Computed single and paired mutants of a three-helix minibinder against NusB

The target is N utilization substance protein B (NusB) from Metamycoplasma.

Target sequence: MEKKQIKDDFFNEDNEDFKLTEEEENKLAFIIRRYEKRTKFIFWIYQSELLEESLNASKLFDEVFLDQREYFAVKKIEKNYPIYKKLISSVLNPGWTYERVQPLLRAIMIYGIFEFSFNKKNVVINEMINITKIFVPGIYYKFLNKILDLISRILESKTYENKN

Starting binder, the first template: SVEEEVDKKLEMFKKQFKTLIEKLAEKNPKVDPKEAEKIFNEKIEKLKKKFSDPKQAKILMLLVEKLFFPLAEYYSK

This is the structural model for those sequences.
Amino acid sequence: MEKKQIKDDFFNEDNEDFKLTEEEENKLAFIIRRYEKRTKFIFWIYQSELLEESLNASKLFDEVFLDQREYFAVKKIEKNYPIYKKLISSVLNPGWTYERVQPLLRAIMIYGIFEFSFNKKNVVINEMINITKIFVPGIYYKFLNKILDLISRILESKTYENKN
Amino acid sequence: SVEEEVDKKLEMFKKQFKTLIEKLAEKNPKVDPKEAEKIFNEKIEKLKKKFSDPKQAKILMLLVEKLFFPLAEYYSK
């Protein structure tokens, strides 16, 4: 892509459509503060997806400082990463591969599945929808909702079967 | 201060983008990492000027994050 087109395409936020009232700015600032910690993990997962490299807690720690909780969280995501990818792939429509999903959506989905392990599934889905609305243009939050809802049903179904 | 925290976070994003684009350039010789870094930094400075009120700090951070992903995606292809 040419330099001028890249610059124009990626700066829609600079046009009049991105001017906000003070009230809208305050609401967004509050929401952003709430999701700040989640978006850190999503950024790190996004980098792995974009570079097509395995998420590595030790390597990430060498590149950026991680506190103890962050290190443990990244390490758990790293360990379970293949399971998360399999879950996402298992609920995609026919003809869709994991790689066809844009890297940012993949990162939000992976983090969402990780958060399923310690938060209620509807709460996680709602939080991931809100993050998607902030960062991903258009109606992709509906696609995200469908994928995470299907995965949550799979996880609940397997729990019920194993107990019986 | 708010202004100091904003400046620190903006430098963090600039460093993160530089690191990412240098890694992408290692895999794709069509990527010019210095040019990509320059574009990102220029767009950050424009946003910083437009959203210079300390009350707008979180909105500025959001817009920088929103800039980061499409630009990184473009160079990843």

No binding experiment was done: the structures and every effect on affinity described here are model predictions.

1. Mutant E73S replaces a glutamate near the end of the binder's helix 3 with serine, and predicted binding shows no clear change; the template stays as it is. In the template, E73 lies against the target's P103. S73 makes only slight contact with the target's Y46 and L50. Elsewhere, the binder's K50 gains an H-bond to the backbone of the target's N15. The smaller side chain probably gives up little because E73 had no charged partner here.

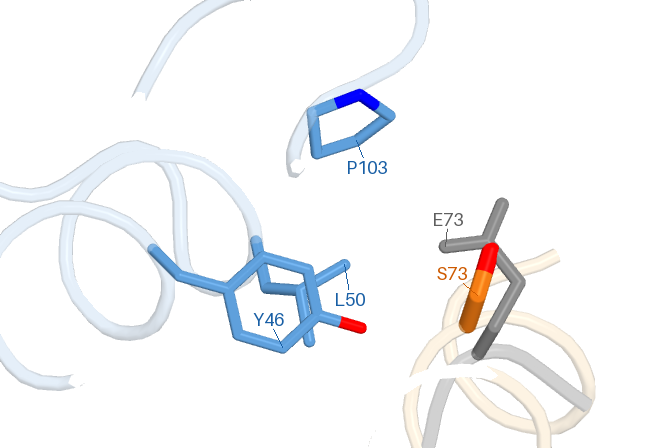
E73S in close-up, with the old side chain in gray, the new one in orange and the target's Y46, L50 and P103 in blue. The close-ups each come from a single predicted structure, whose polar contacts are dashed; only those that persist from model to model count as bonds in the text.

2. Mutant K43E reverses a charge on the binder's helix 2, with no clear effect on predicted affinity, and the template is kept. K43 rests against the target's F11. E43 has no lasting contact with the target, and the binder's F13, on helix 1, also loses its contact with the target's F43. Since the prediction hardly moves, the K43 contact with F11 appears to contribute little in this template.

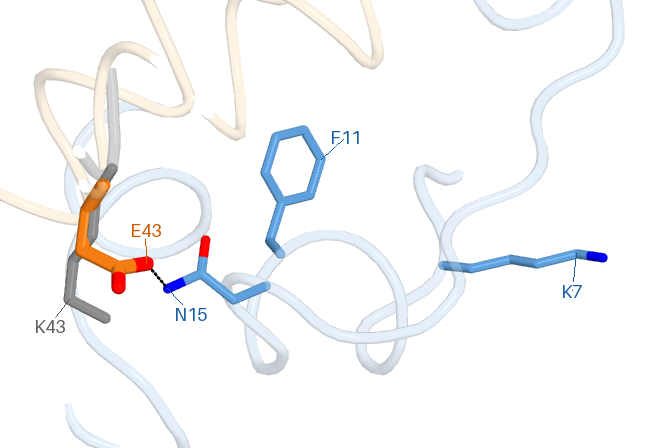
K43E in close-up, with the target's K7, F11 and N15.

3. Mutant K50E makes the same kind of charge reversal at the end of helix 2, and it is expected to reduce affinity, so the template does not change. K50 lies at the edge of the target's E13 and N15, touching both only lightly. The model cannot place the mutant reliably, so there are no new contacts to compare. A likely reason for the loss is charge: the swap brings a negative side chain towards an acidic stretch of the target that includes E13.

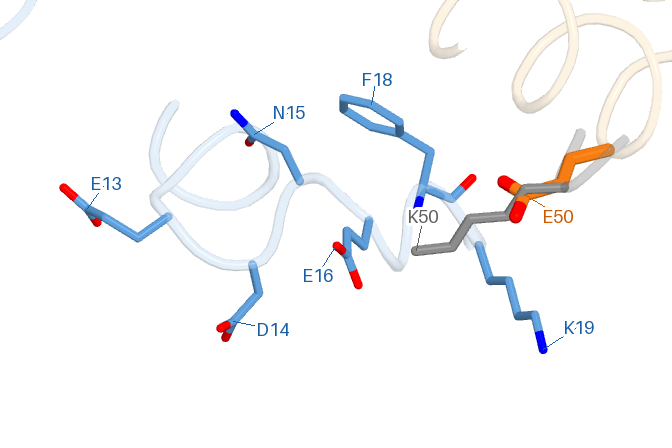
K50E in close-up, with the target's E13, D14, N15, E16, F18 and K19.

4. Mutant K43M+K50W turns both of these helix 2 lysines into largely hydrophobic residues, and a large loss of affinity is predicted. The template is retained. Before the swaps, K43 lies on the target's F11 and K50 grazes E13 and N15. Afterwards the binder has no reliable predicted placement. Losing two positive charges beside acidic residues may contribute, but the swaps were made together, and nothing here shows how much each one matters.

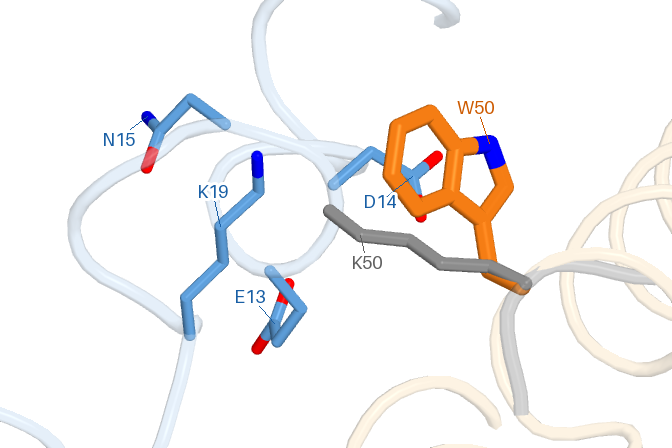
K50W in close-up, with the mutant laid onto the earlier design's pose and the target's E13, D14, N15 and K19 drawn.

5. Mutant I59Q+L62M changes two hydrophobic residues on helix 3, and predicted binding is weaker; the template carries on unchanged. I59 lies against the target's E25 and L28, while L62 sits among I32, I134 and F135. The mutant has no dependable modelled pose, so its new contacts are unknown. Glutamine is polar and suits a greasy surface poorly, which may explain part of the loss, whereas methionine is still hydrophobic. The pair does not separate the two effects.

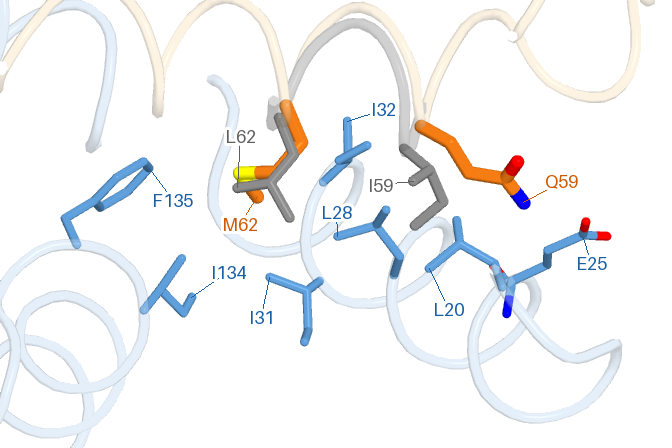
I59Q and L62M in close-up, with the target's L20, E25, L28, I31, I32, I134 and F135.

6. Mutant E65M puts methionine in place of a glutamate midway along helix 3, and a large gain in affinity is predicted. It becomes the new template. E65 already lies against the target's F135; M65 keeps that contact and adds one with T39. On helix 2, K43 now forms a salt bridge with the target's D14, K46 also reaches D14, and L47 meets F11. An uncharged, flexible side chain probably suits the aromatic F135 better than a charged one.

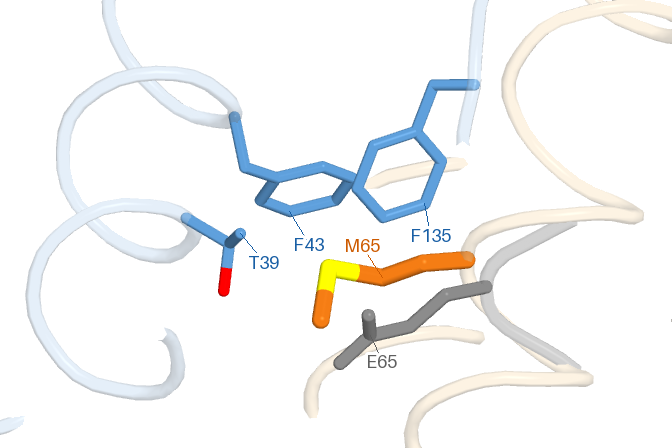
E65M in close-up, with the target's T39, F43 and F135.

7. Mutant E73D shortens the helix 3 glutamate by one carbon while keeping its charge, and it is expected to enhance affinity. The swap is carried forward. In this template E73 only grazes the target's Y46, L50 and P103. D73 forms an H-bond to Y46 and lies against it, and the binder's F68 also gains contact with Y46. P70 loses its contact with F10. The shorter acid seems better able to engage the polar group of Y46.

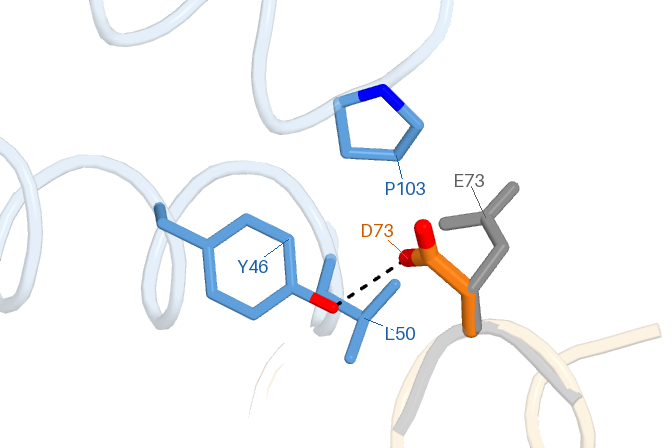
E73D in close-up, with the target's Y46, L50 and P103.

8. Mutant K58S removes a lysine near the start of helix 3, and predicted binding is much weaker; the template is unchanged. K58 makes a salt bridge with the target's E36 and lies along I32 and R33. S58 touches L28 and A29 instead. The binder's K9, on helix 1, picks up a salt bridge with E36, but the helix 2 contacts of K43 and K46 with D14 disappear. Serine has no charge to offer E36, which probably accounts for some of the loss.

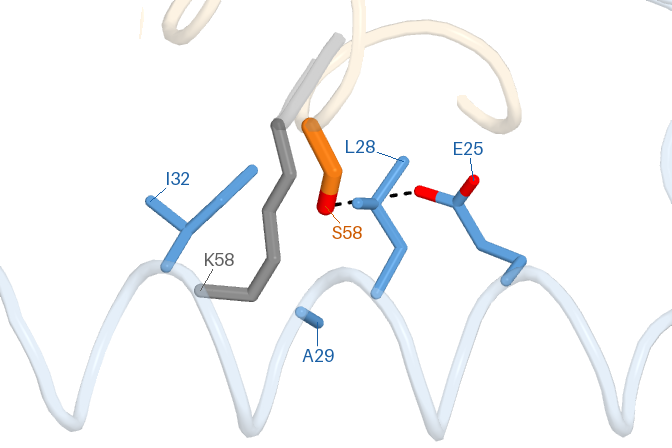
K58S in close-up, with the old binder laid onto the new pose and the target's E25, L28, A29 and I32 drawn.

9. Mutant F69I trades an aromatic residue on helix 3 for a smaller, branched aliphatic one, with predicted affinity about level, and the template stays. F69 sits among the target's F43, Y46, L104 and F135, and its backbone H-bonds to Y46. I69 keeps that H-bond and every one of those contacts except F135. Isoleucine is also hydrophobic, which may be enough to hold this site together.

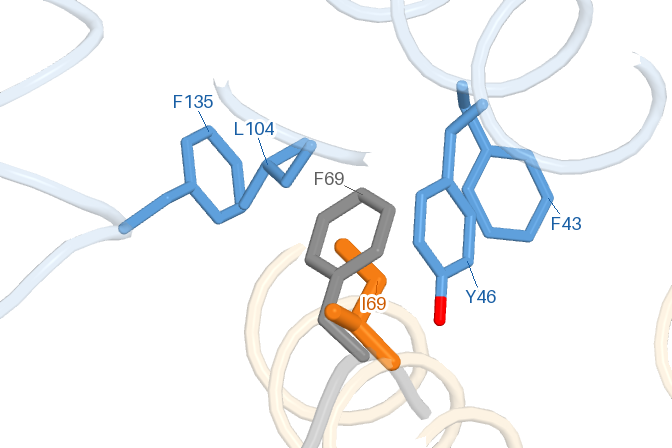
F69I in close-up, with the target's F43, Y46, L104 and F135.

10. Mutant D53E+P70E lengthens an acidic loop residue and replaces a helix 3 proline with glutamate, and predicted binding is stronger, so both swaps enter the template. Neither D53 nor E53 has a lasting contact with the target. P70 only brushes the target's F10, while E70 lies against it. The binder's I59 gains L28 and L62 gains I134, although M65 loses T39 and D73 loses its side-chain H-bond to Y46. The contacts change more around position 70, but the gain belongs to the pair.

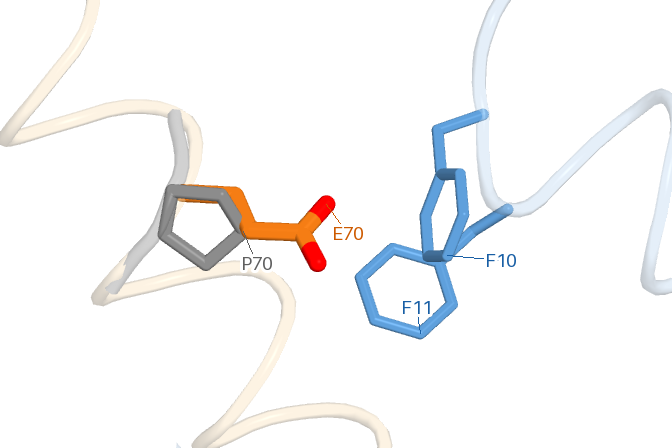
P70E in close-up, with the target's F10 and F11.

11. Mutant Y74F strips the hydroxyl from a tyrosine near the end of helix 3, and no clear change in affinity is predicted; the template holds. Y74 lies against the target's I6. F74 touches K4, Q5, I6 and F10, and its backbone H-bonds to K4. The contacts do not explain why these additions bring no predicted gain. At least the hydroxyl appears dispensable.

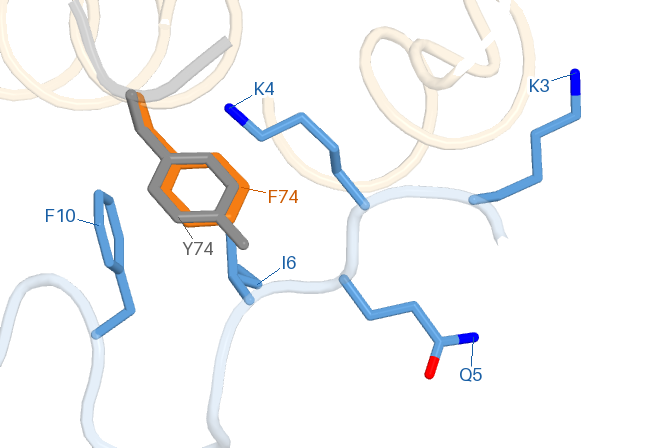
Y74F in close-up, with the target's K3, K4, Q5, I6 and F10.

12. Mutant Y74H puts histidine at the same place, and again the prediction is roughly neutral, leaving the template alone. The contact with the target's I6 gives way to one with F10. Elsewhere, the binder's K50 loses its H-bond to the backbone of F18, L62 loses L28 and F68 loses Y46. Histidine is aromatic too, though more polar, and the site seems to tolerate the difference.

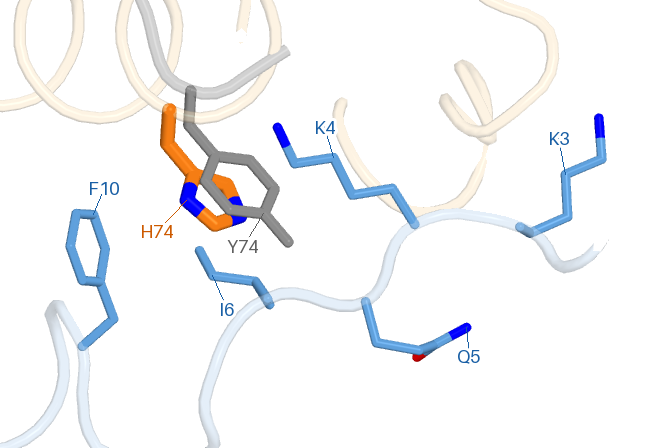
Y74H in close-up, with the target's K3, K4, Q5, I6 and F10.

13. Mutant Q56D places an acid near the start of helix 3, and it is expected to reduce affinity. The template keeps glutamine. Q56 H-bonds to the target's E25 and lies against it. D56 loses that H-bond and leaves two negative charges near each other, a probable cause of the loss. The binder's I59 gains contact with I32, while K50 loses its H-bond to the backbone of F18.

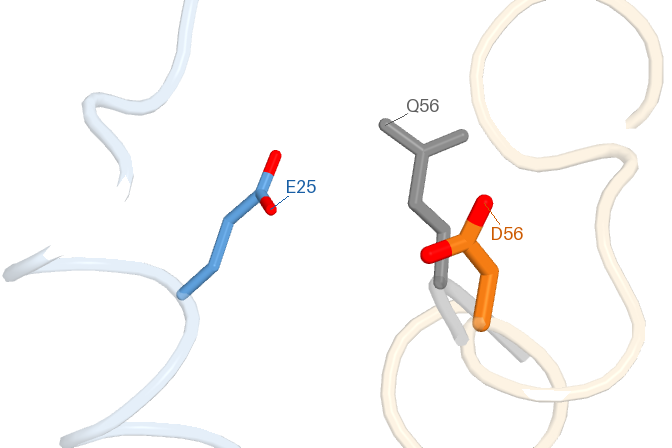
Q56D in close-up, with the target's E25.

14. Mutant Q16S shortens a polar residue on helix 1, and predicted binding is about the same; the template remains. Q16 lies against the target's F43, whereas S16 makes only light contact with F43 and Q47. The binder's M12 loses V64, L62 loses L28, and K23 comes near the target's K59, which has the same charge. With so little predicted effect, the glutamine side chain seems to add little at this site.

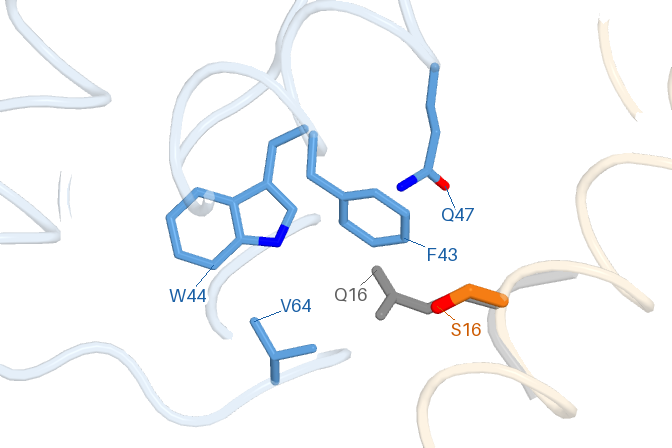
Q16S in close-up, with the target's F43, W44, Q47 and V64.

15. Mutant K58D+D73E reverses the charge at position 58 and restores the longer acid at position 73, and predicted binding is weaker, so the template stands. K58 pairs with the target's E36; D58 pairs with R33 instead and touches I32, while the binder's K9 takes up E36. D73 loses its backbone H-bond to Y46, and E73 only grazes Y46, L50 and P103. Exchanging one salt bridge for another evidently does not make up for the rest, but the pair does not show which swap costs more.

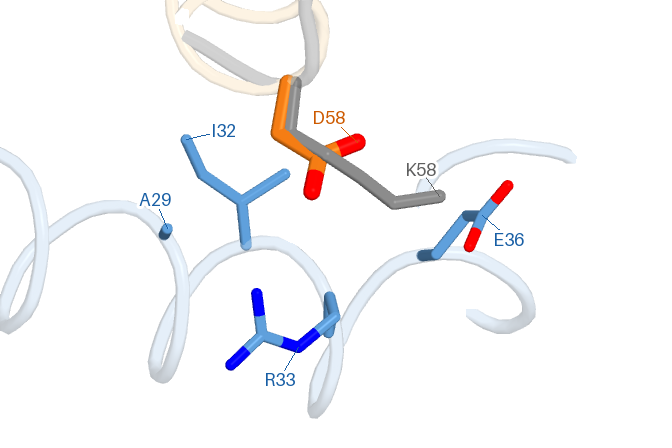
K58D in close-up, with the target's A29, I32, R33 and E36.

The best design overall is the template set by mutant D53E+P70E. It carries four swaps from the start, D53E, E65M, P70E and E73D, and its predicted affinity is far stronger than the starting binder's.

Best design: SVEEEVDKKLEMFKKQFKTLIEKLAEKNPKVDPKEAEKIFNEKIEKLKKKFSEPKQAKILMLLVMKLFFELADYYSK

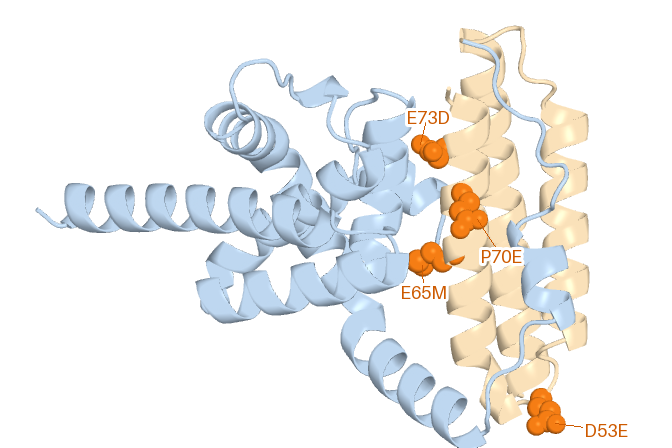
The whole final complex, with the target in pale blue, the binder in pale orange and the side chains that differ from the start as orange spheres.

For this target, the predictions favor a binder whose helix 3 carries most of the interface. Its centre should be hydrophobic: I59, L62, M65 and F69 face a surface formed by the target's L28, I32, F43, Y46, L104, I134 and F135. Methionine at 65 is the clearest single improvement, and glutamate there is best avoided. Position 69 accepts phenylalanine or isoleucine. Changing 59 and 62 together to glutamine and methionine is unfavorable, though which swap matters more is unresolved.

Around this centre, charge should complement the target. Lysine at 58, facing E36, is strongly preferred to serine, and aspartate also did poorly there, though only alongside a second swap. Position 56 favors neutral glutamine over aspartate beside E25. At 50, near the acidic stretch around E13, lysine is favored over glutamate; tryptophan was tried only with a swap at 43, in a pair predicted to be much worse. Position 43 itself tolerates lysine or glutamate.

Near the end of helix 3, aspartate at 73 is favored over glutamate beside Y46, while serine only matched glutamate in the first template. Glutamate at 70, against F10, is a promising choice, but its benefit was seen only together with D53E. Position 74 accepts tyrosine, phenylalanine or histidine, and position 16 on helix 1 accepts glutamine or serine, so both leave room for other design needs. The main things to avoid are acids beside the target's acids and the loss of the lysine that faces E36.